Substitutions in an antibody Fv against Pdzd8

The target is Drosophila melanogaster PDZ domain-containing protein 8 (Pdzd8).

Target sequence: HQESLRRASALVSLNFVMQFLFHEFKNSNRVRKWFYRKLSIELDELISKTTTGKLLDKLTIKELELGDQFPDVKSLSVHNVELDKDEQRIENLDLLLDINYVGNFTTSIDADMVLGKKGSITLRVKQLSGMARLQFTRKPYTHWSISFLGDPELILDIESKYQGRQMQSNITNLISNQIRKAVRRKHTLPNYKLRYKP

Starting Fv, numbered sequentially along each chain: VH: QVQLVQSGAEVKKPGASVKVSCKASGGTFSNYAIHWVRQAPGQGLEWIGYIIPFFGIANYNQKFKNRVTMTRDTSTSTAYMELSRLRSEDTAVYYCARGSYSYSGYEYFDYWGQGTTLTVSS VL: DIQMTQSPSSLSASVGDRVTITCKASQSVSYSGDSYMNWYQQKPGKAPKLLIYAASSLQSGVPSRFSGSGSGTDFTLTISPVQAEDFATYYCQQSYDDPYTFGAGTKLELK

Here is the predicted structure of the unmutated complex.
Amino acid sequence: HQESLRRASALVSLNFVMQFLFHEFKNSNRVRKWFYRKLSIELDELISKTTTGKLLDKLTIKELELGDQFPDVKSLSVHNVELDKDEQRIENLDLLLDINYVGNFTTSIDADMVLGKKGSITLRVKQLSGMARLQFTRKPYTHWSISFLGDPELILDIESKYQGRQMQSNITNLISNQIRKAVRRKHTLPNYKLRYKP
Amino acid sequence: QVQLVQSGAEVKKPGASVKVSCKASGGTFSNYAIHWVRQAPGQGLEWIGYIIPFFGIANYNQKFKNRVTMTRDTSTSTAYMELSRLRSEDTAVYYCARGSYSYSGYEYFDYWGQGTTLTVSS
Amino acid sequence: DIQMTQSPSSLSASVGDRVTITCKASQSVSYSGDSYMNWYQQKPGKAPKLLIYAASSLQSGVPSRFSGSGSGTDFTLTISPVQAEDFATYYCQQSYDDPYTFGAGTKLELK
């Protein structure tokens, strides 16, 4: 009973600190540029590697809002720790986190399509939950990475327009399902490279 | 009142190609995926792929990817499936079906064409 | 590919009987509480007809004597009571992942 209360208190403190840092830095130009760059890479991959890309001339991120909450950590455990030969610093750190996100991350993307047609999609993440693996390693170079161990719970609110008019719900539902399938097929999030200084 | 009407029966020799049409009426053509499913004599159902007429995007079962092409003509509300390099094993009834998506992302085939019989024989 | 195993392959029933058809997927076809399982009816010489979507949702125009249940890998279609027009072949189908796959079918015959 006392041990579980101490663990609960530590998690409350962690979540408080992370929410505080999130709100202090979410409007930072450096943080927003980092997310913009990561999303741009994913969009470029979509254009270059899919049949859908044949119909698209250009994708433009119109809006990127980080939302109102940082993911809540429901549990945290250390899966593995490796030290270097001299036992002076961490070579690998492997953490398991049970996370729940309801912060309404929002992005709007404009598509210039073939034949001068215009489309747009607004994506809002209503929920992202699951067991995540957060890894620090120095090999082959120093970085952090994060991925989900299984298919995360993902609830999206999607609005789509074509030529300025809202698309019918069946088309919007189809787009949502394709996004969910893409996430399931990767089953892990891309590795994130963390820089120590901007 | 949604109706899918397919082209008539085809008899082909091995190595030839076939193009089956599926004309939609009584609803919005562009907003629903058109799936193709086949059924060999005495056998079950096999999914071939789909096209999304609104975008003109097709996605194929890898089994058929090198031999199948799906297209559409939005002005006539017609989807097409072309299967090349035919073999006797391709003898089957080919159906088109409309894919509907619920708000929660469930996909189901709520309307089906009458089927097109393809016979591949030397 | 997700394999769909239906059982039985055939069964005989009389009008008024309760019948149960099962479908087992080789891996879960459920995600976030949603089950991507559909049931179709096919009579000889005719196209399949949708009965159940999302494991348990009854398609418009389908009689309430048809019901579906299950989650994860195990799903059931129940017909109670069986009517004369229900003698047909029944297929389960997953729409969870590409390629979409169907069970081999269950033929319901008049005893």

Every structure and effect on binding here is a computational prediction, not a measurement.

The first mutant changes the heavy chain: N to Q at position 31, A to T at 58, S to H at 102 and Y to L at 103. The starting Fv has no reliable placement on the target, so its contacts are unknown. The computed result is equally poor, and the start remains the running best.

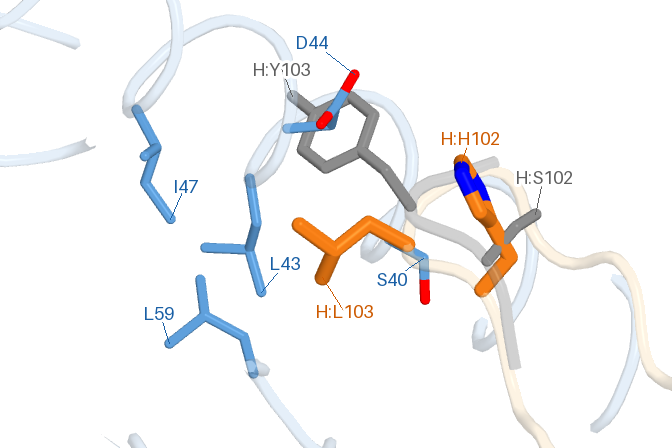
Heavy Y to L at 103 and S to H at 102, with old side chains gray, new ones orange and target S40, L43 and D44 blue. These views use one predicted model apiece and draw its polar contacts as dashes; a bond that most other predictions lack is treated as absent in the text.

Next come heavy T to E at position 28, N to T at 31 and Y to T at 101, with light D to Y at 98. Again no gain is computed, and the placement stays uncertain.

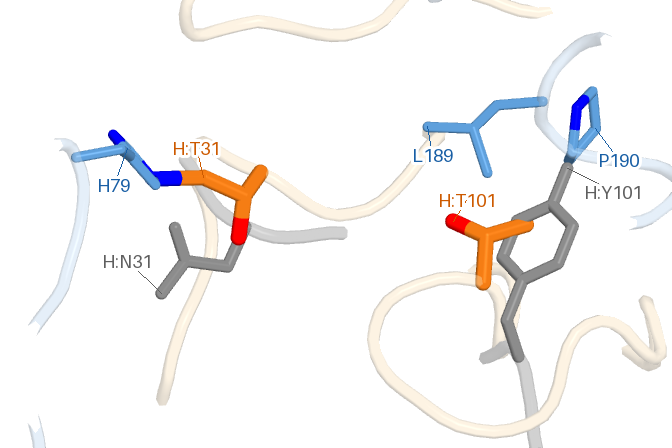
Heavy Y to T at 101 and N to T at 31, with target H79, L189 and P190.

The third mutant makes heavy F to M at position 54, I to F at 57, S to T at 102 and Y to S at 103. It is computed to be strongly favorable and becomes the running best. The Fv now has a defined site: heavy M54 rests against target Y162, and heavy F57 against target T51, T52 and L55. Target N173 hydrogen bonds to the heavy T102 backbone and grazes heavy S103. Nonpolar packing and a less bulky heavy CDR3 may both help, but no substitution can be credited alone.

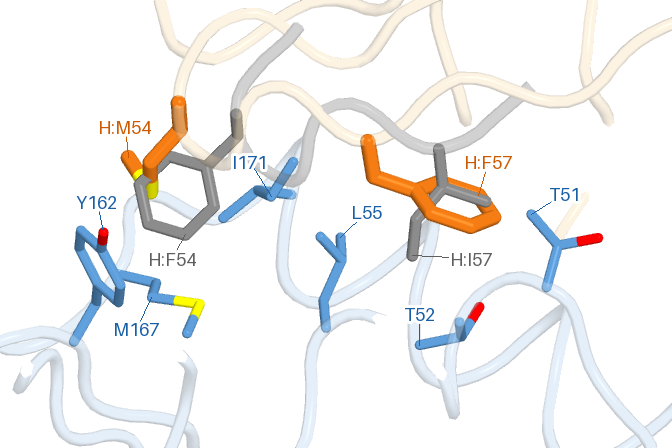
Heavy I to F at 57 and F to M at 54, with target T51, T52, L55 and Y162.

The fourth combines heavy G to Y at position 105 with light S to Y at 32 and Y to D at 96. The glycine brushes target N177 and R180, the serine brushes target E153 and L154, and light Y96 hydrogen bonds to target D151 and R184. The set is computed to be strongly unfavorable and is dropped. No reliable placement survives, perhaps because the added rings crowd the interface or the light Y96 contacts are lost.

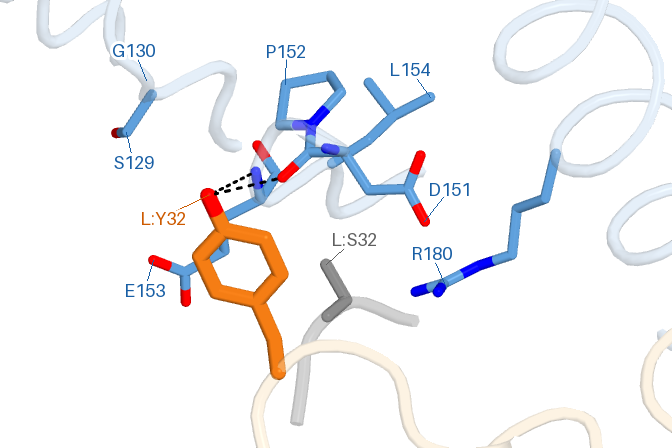
Light S to Y at 32, with target D151, P152, E153 and L154.

Another mutant has heavy Y to H at position 101, plus light S to R at 32 and D to Q at 97. Heavy Y101 lies along target N173, L174 and N177, light S32 skims target E153 and L154, and light D97 forms salt bridges with target R184 and R185. Computed to be very unfavorable, it is discarded. The Fv no longer docks convincingly, possibly from losing both aromatic packing and charge pairing.

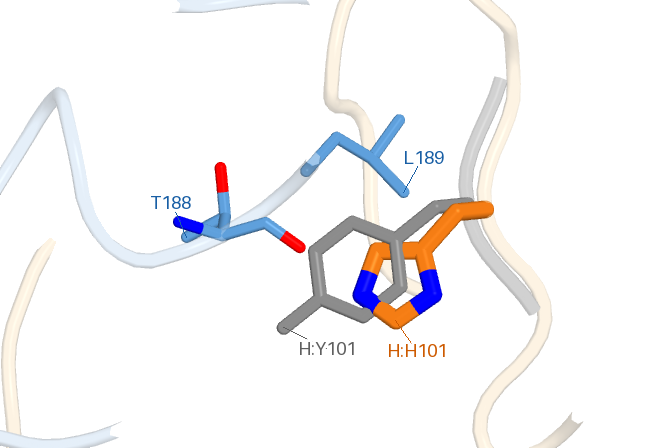
Heavy Y to H at 101, with target T188 and L189.

The sixth makes heavy M to L at position 54, F to W at 55 and F back to I at 57. Beforehand, heavy M54 touches target Y162, heavy F55 touches target M113, Y162, M167 and I171, and heavy F57 covers target T51, T52 and L55. The computed effect is slightly favorable, giving a new running best. Heavy L54 meets target I171, heavy W55 spans target L55, Y162, M167 and I171, and heavy I57 keeps target T52 and L55. The larger indole may suit this greasy patch, though hydrogen bonds also shift elsewhere.

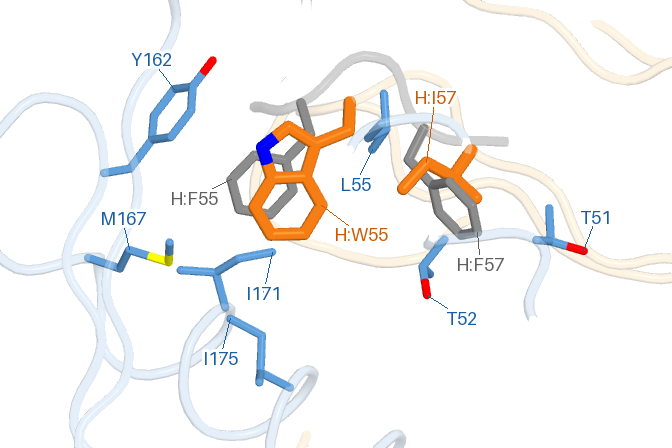
Heavy F to W at 55 and F to I at 57, with target T52, L55, Y162, M167 and I171.

Next are heavy W to F at position 55 and I to Q at 57, with light Y to N at 31. The old heavy residues hold the patch just described, while light Y31 leans on target D151, P152 and R184. This is computed to be unfavorable by a wide margin, leaving no trustworthy placement, and is rejected. Phenylalanine served at heavy 55 earlier, so suspicion falls on the two polar amides.

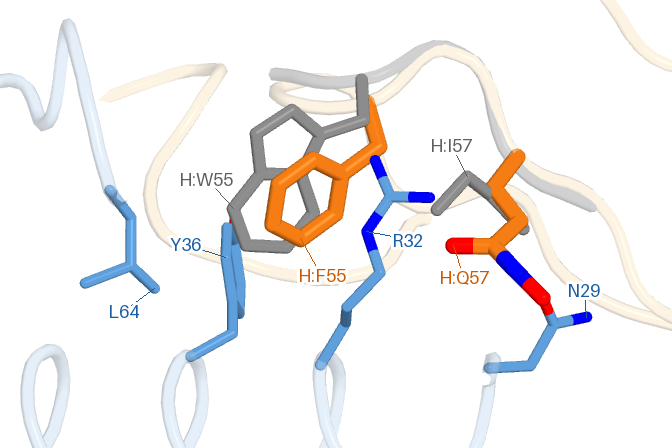
Heavy W to F at 55 and I to Q at 57, with target N29, R32, Y36 and L64.

A single substitution follows, heavy N to S at position 31. The asparagine contacts target Q168 and I171, and its backbone bonds to target N170. The computed effect is neutral, so the running best stands. Serine retains the backbone bond and hydrogen bonds to target Q168, but losses elsewhere may offset that.

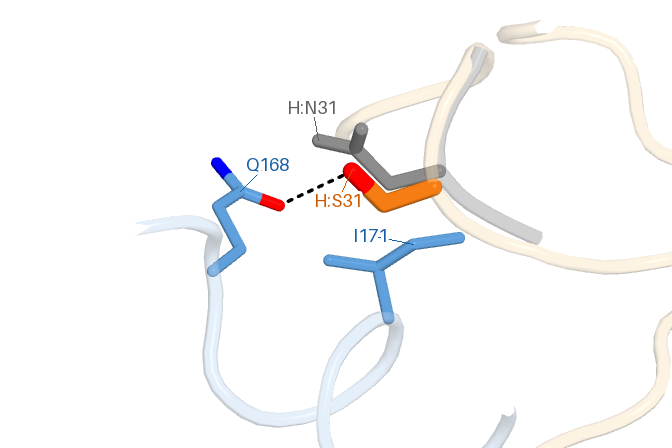
Heavy N to S at 31, with target Q168 and I171.

The ninth mutant makes light S to R at position 30 and Y to F at 31. The serine hardly reaches target D151, and the tyrosine sits against target D151, P152 and R184. The pair is computed to be favorable and joins the running best. Light R30 forms a salt bridge with target D151, while light F31 nestles among target P152, L154, R180, V183 and R184. Charge pairing and a ring more easily buried without its hydroxyl plausibly outweigh the lost polar bonds from light D34 and Y36 to target R180.

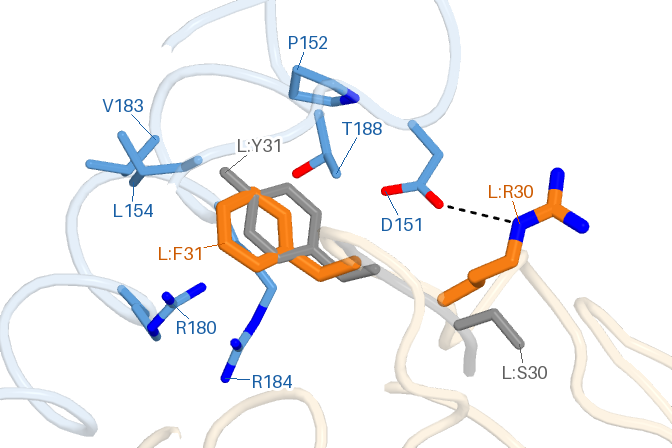
Light Y to F at 31 and S to R at 30, with target D151, P152, L154, V183 and R184.

Then comes heavy A to P at position 58, where alanine's backbone hydrogen bonds to target T51. Little change is computed, and alanine stays. Proline makes no lasting target contact, so that bond is either dispensable or balanced by new light-chain contacts.

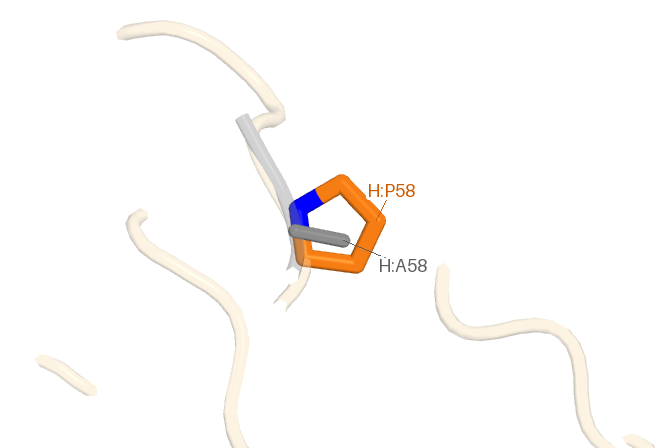
Heavy A to P at 58, with no target residue near enough to draw.

The eleventh has heavy N to S at position 31, L to I at 54 and I to Y at 57. The old residues contact target Q168 and N170, Y162 and I171, and T52 and L55, respectively. It is computed to be about even and is not kept. Heavy S31 preserves the backbone bond, heavy I54 makes only glancing contact, and heavy Y57 moves to target K49 and T50. Heavy W55 trades much of its packing for backbone bonds to target T52, suggesting a loop that rearranges without net gain.

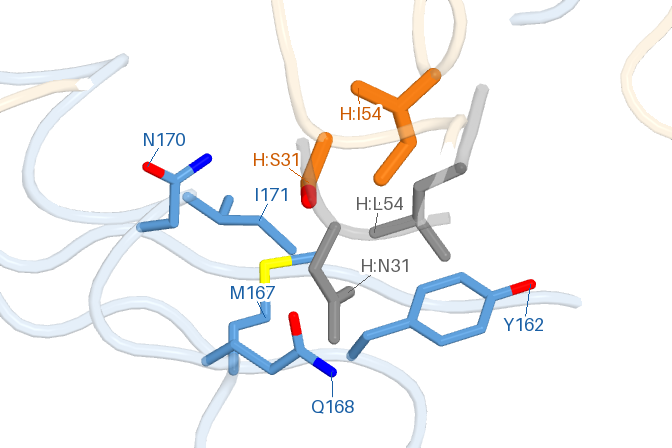
Heavy N to S at 31 and L to I at 54, with target Y162, Q168, N170 and I171.

Heavy G to Y at position 27 and S to T at 30 replace residues with no persistent target contact. The computed outcome is essentially unchanged, and neither carries forward. The tyrosine stays unengaged and the threonine just grazes target I171, probably too peripheral to matter.

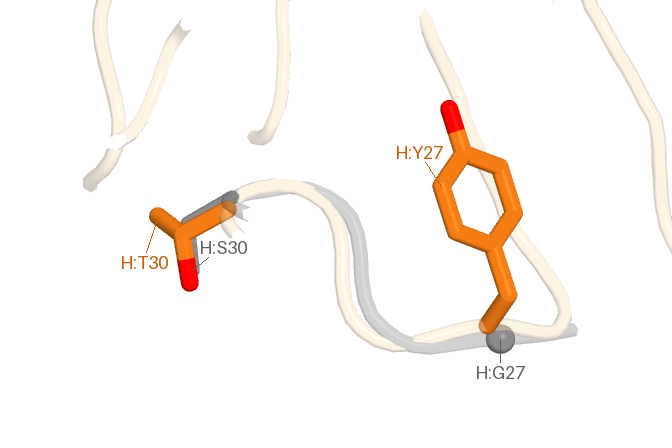
Heavy S to T at 30 and G to Y at 27, with no target residue near enough to draw.

The thirteenth makes heavy Y to T at position 32, I to F at 57 and S to N at 103. The tyrosine rests on target N170, the isoleucine on target T52 and L55, and the serine skims target N173. This is computed to be unfavorable and is set aside. Heavy T32 and N103 make only faint contact, heavy F57 shifts to target T50, and heavy N31 loses target Q168 and N170. Removing the tyrosine may unseat heavy CDR1.

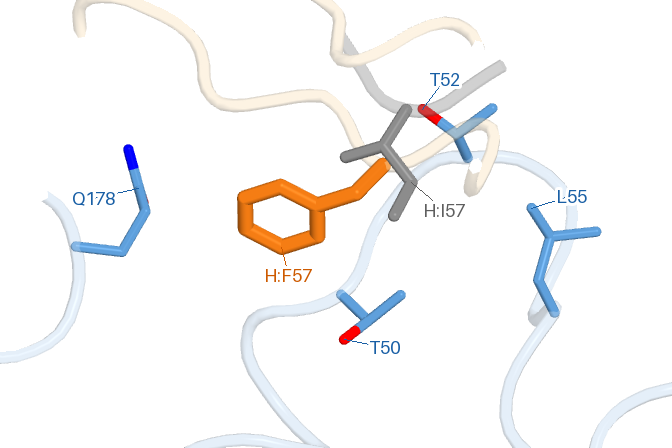
Heavy I to F at 57, with target T50, T52, L55 and Q178.

The fourteenth pairs heavy N to S at position 31, beside target Q168 and N170, with heavy I to F at 57, beside target T52 and L55. It is computed to be neutral and is not adopted. Both new residues keep those partners, which suggests phenylalanine alone does not explain the preceding loss.

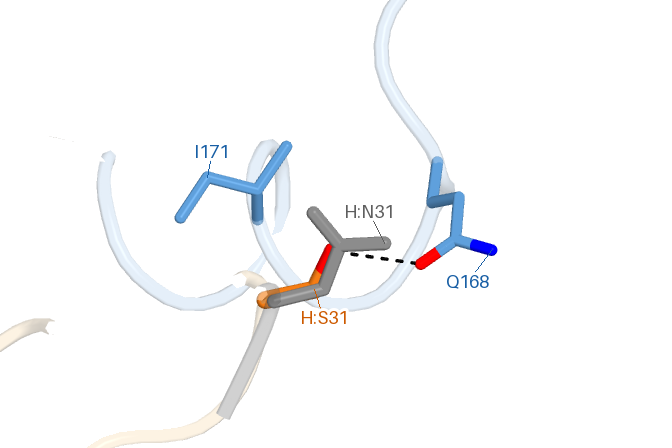
Heavy N to S at 31, with target Q168 and I171.

The overall best is the ninth mutant, differing from the start by heavy L54, W55, T102 and S103 and light R30 and F31. It is computed to be far more favorable than the start, with moderate confidence in its interface.

Final Fv: VH: QVQLVQSGAEVKKPGASVKVSCKASGGTFSNYAIHWVRQAPGQGLEWIGYIIPLWGIANYNQKFKNRVTMTRDTSTSTAYMELSRLRSEDTAVYYCARGSYTSSGYEYFDYWGQGTTLTVSS VL: DIQMTQSPSSLSASVGDRVTITCKASQSVRFSGDSYMNWYQQKPGKAPKLLIYAASSLQSGVPSRFSGSGSGTDFTLTISPVQAEDFATYYCQQSYDDPYTFGAGTKLELK

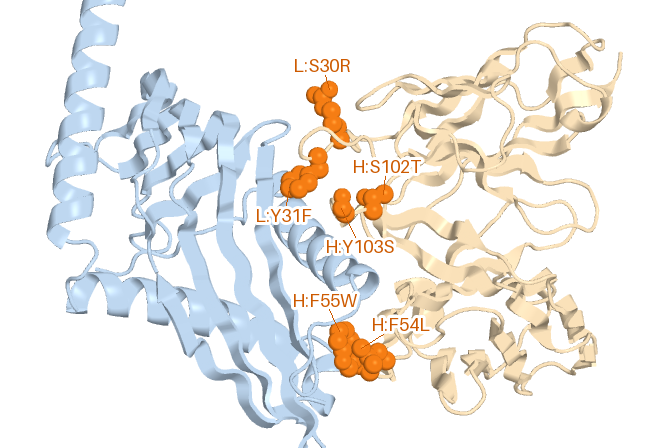
The final complex, with the target pale blue, the binder pale orange and changed side chains as orange spheres.

The predictions favor nonpolar side chains at heavy 54, 55 and 57, facing target L55, Y162, M167 and I171, with isoleucine or phenylalanine acceptable at 57. They favor keeping heavy Y32 and Y101, with small residues at heavy 102 to 105, where the backbone bonds to target N173, N177 and R180. On the light chain, they favor a positive charge at 30 for target D151, aromatic rings at 31 and 96 against target R184, and acids at 97 and 98 near target K181 and R185. Changes at heavy 27, 30, 31 and 58 offer little. Avoid polar amides at heavy 57 and light 31, bulk at heavy 105 and light 32, and loss of light Y96 or D97, remembering that each warning comes from combined substitutions.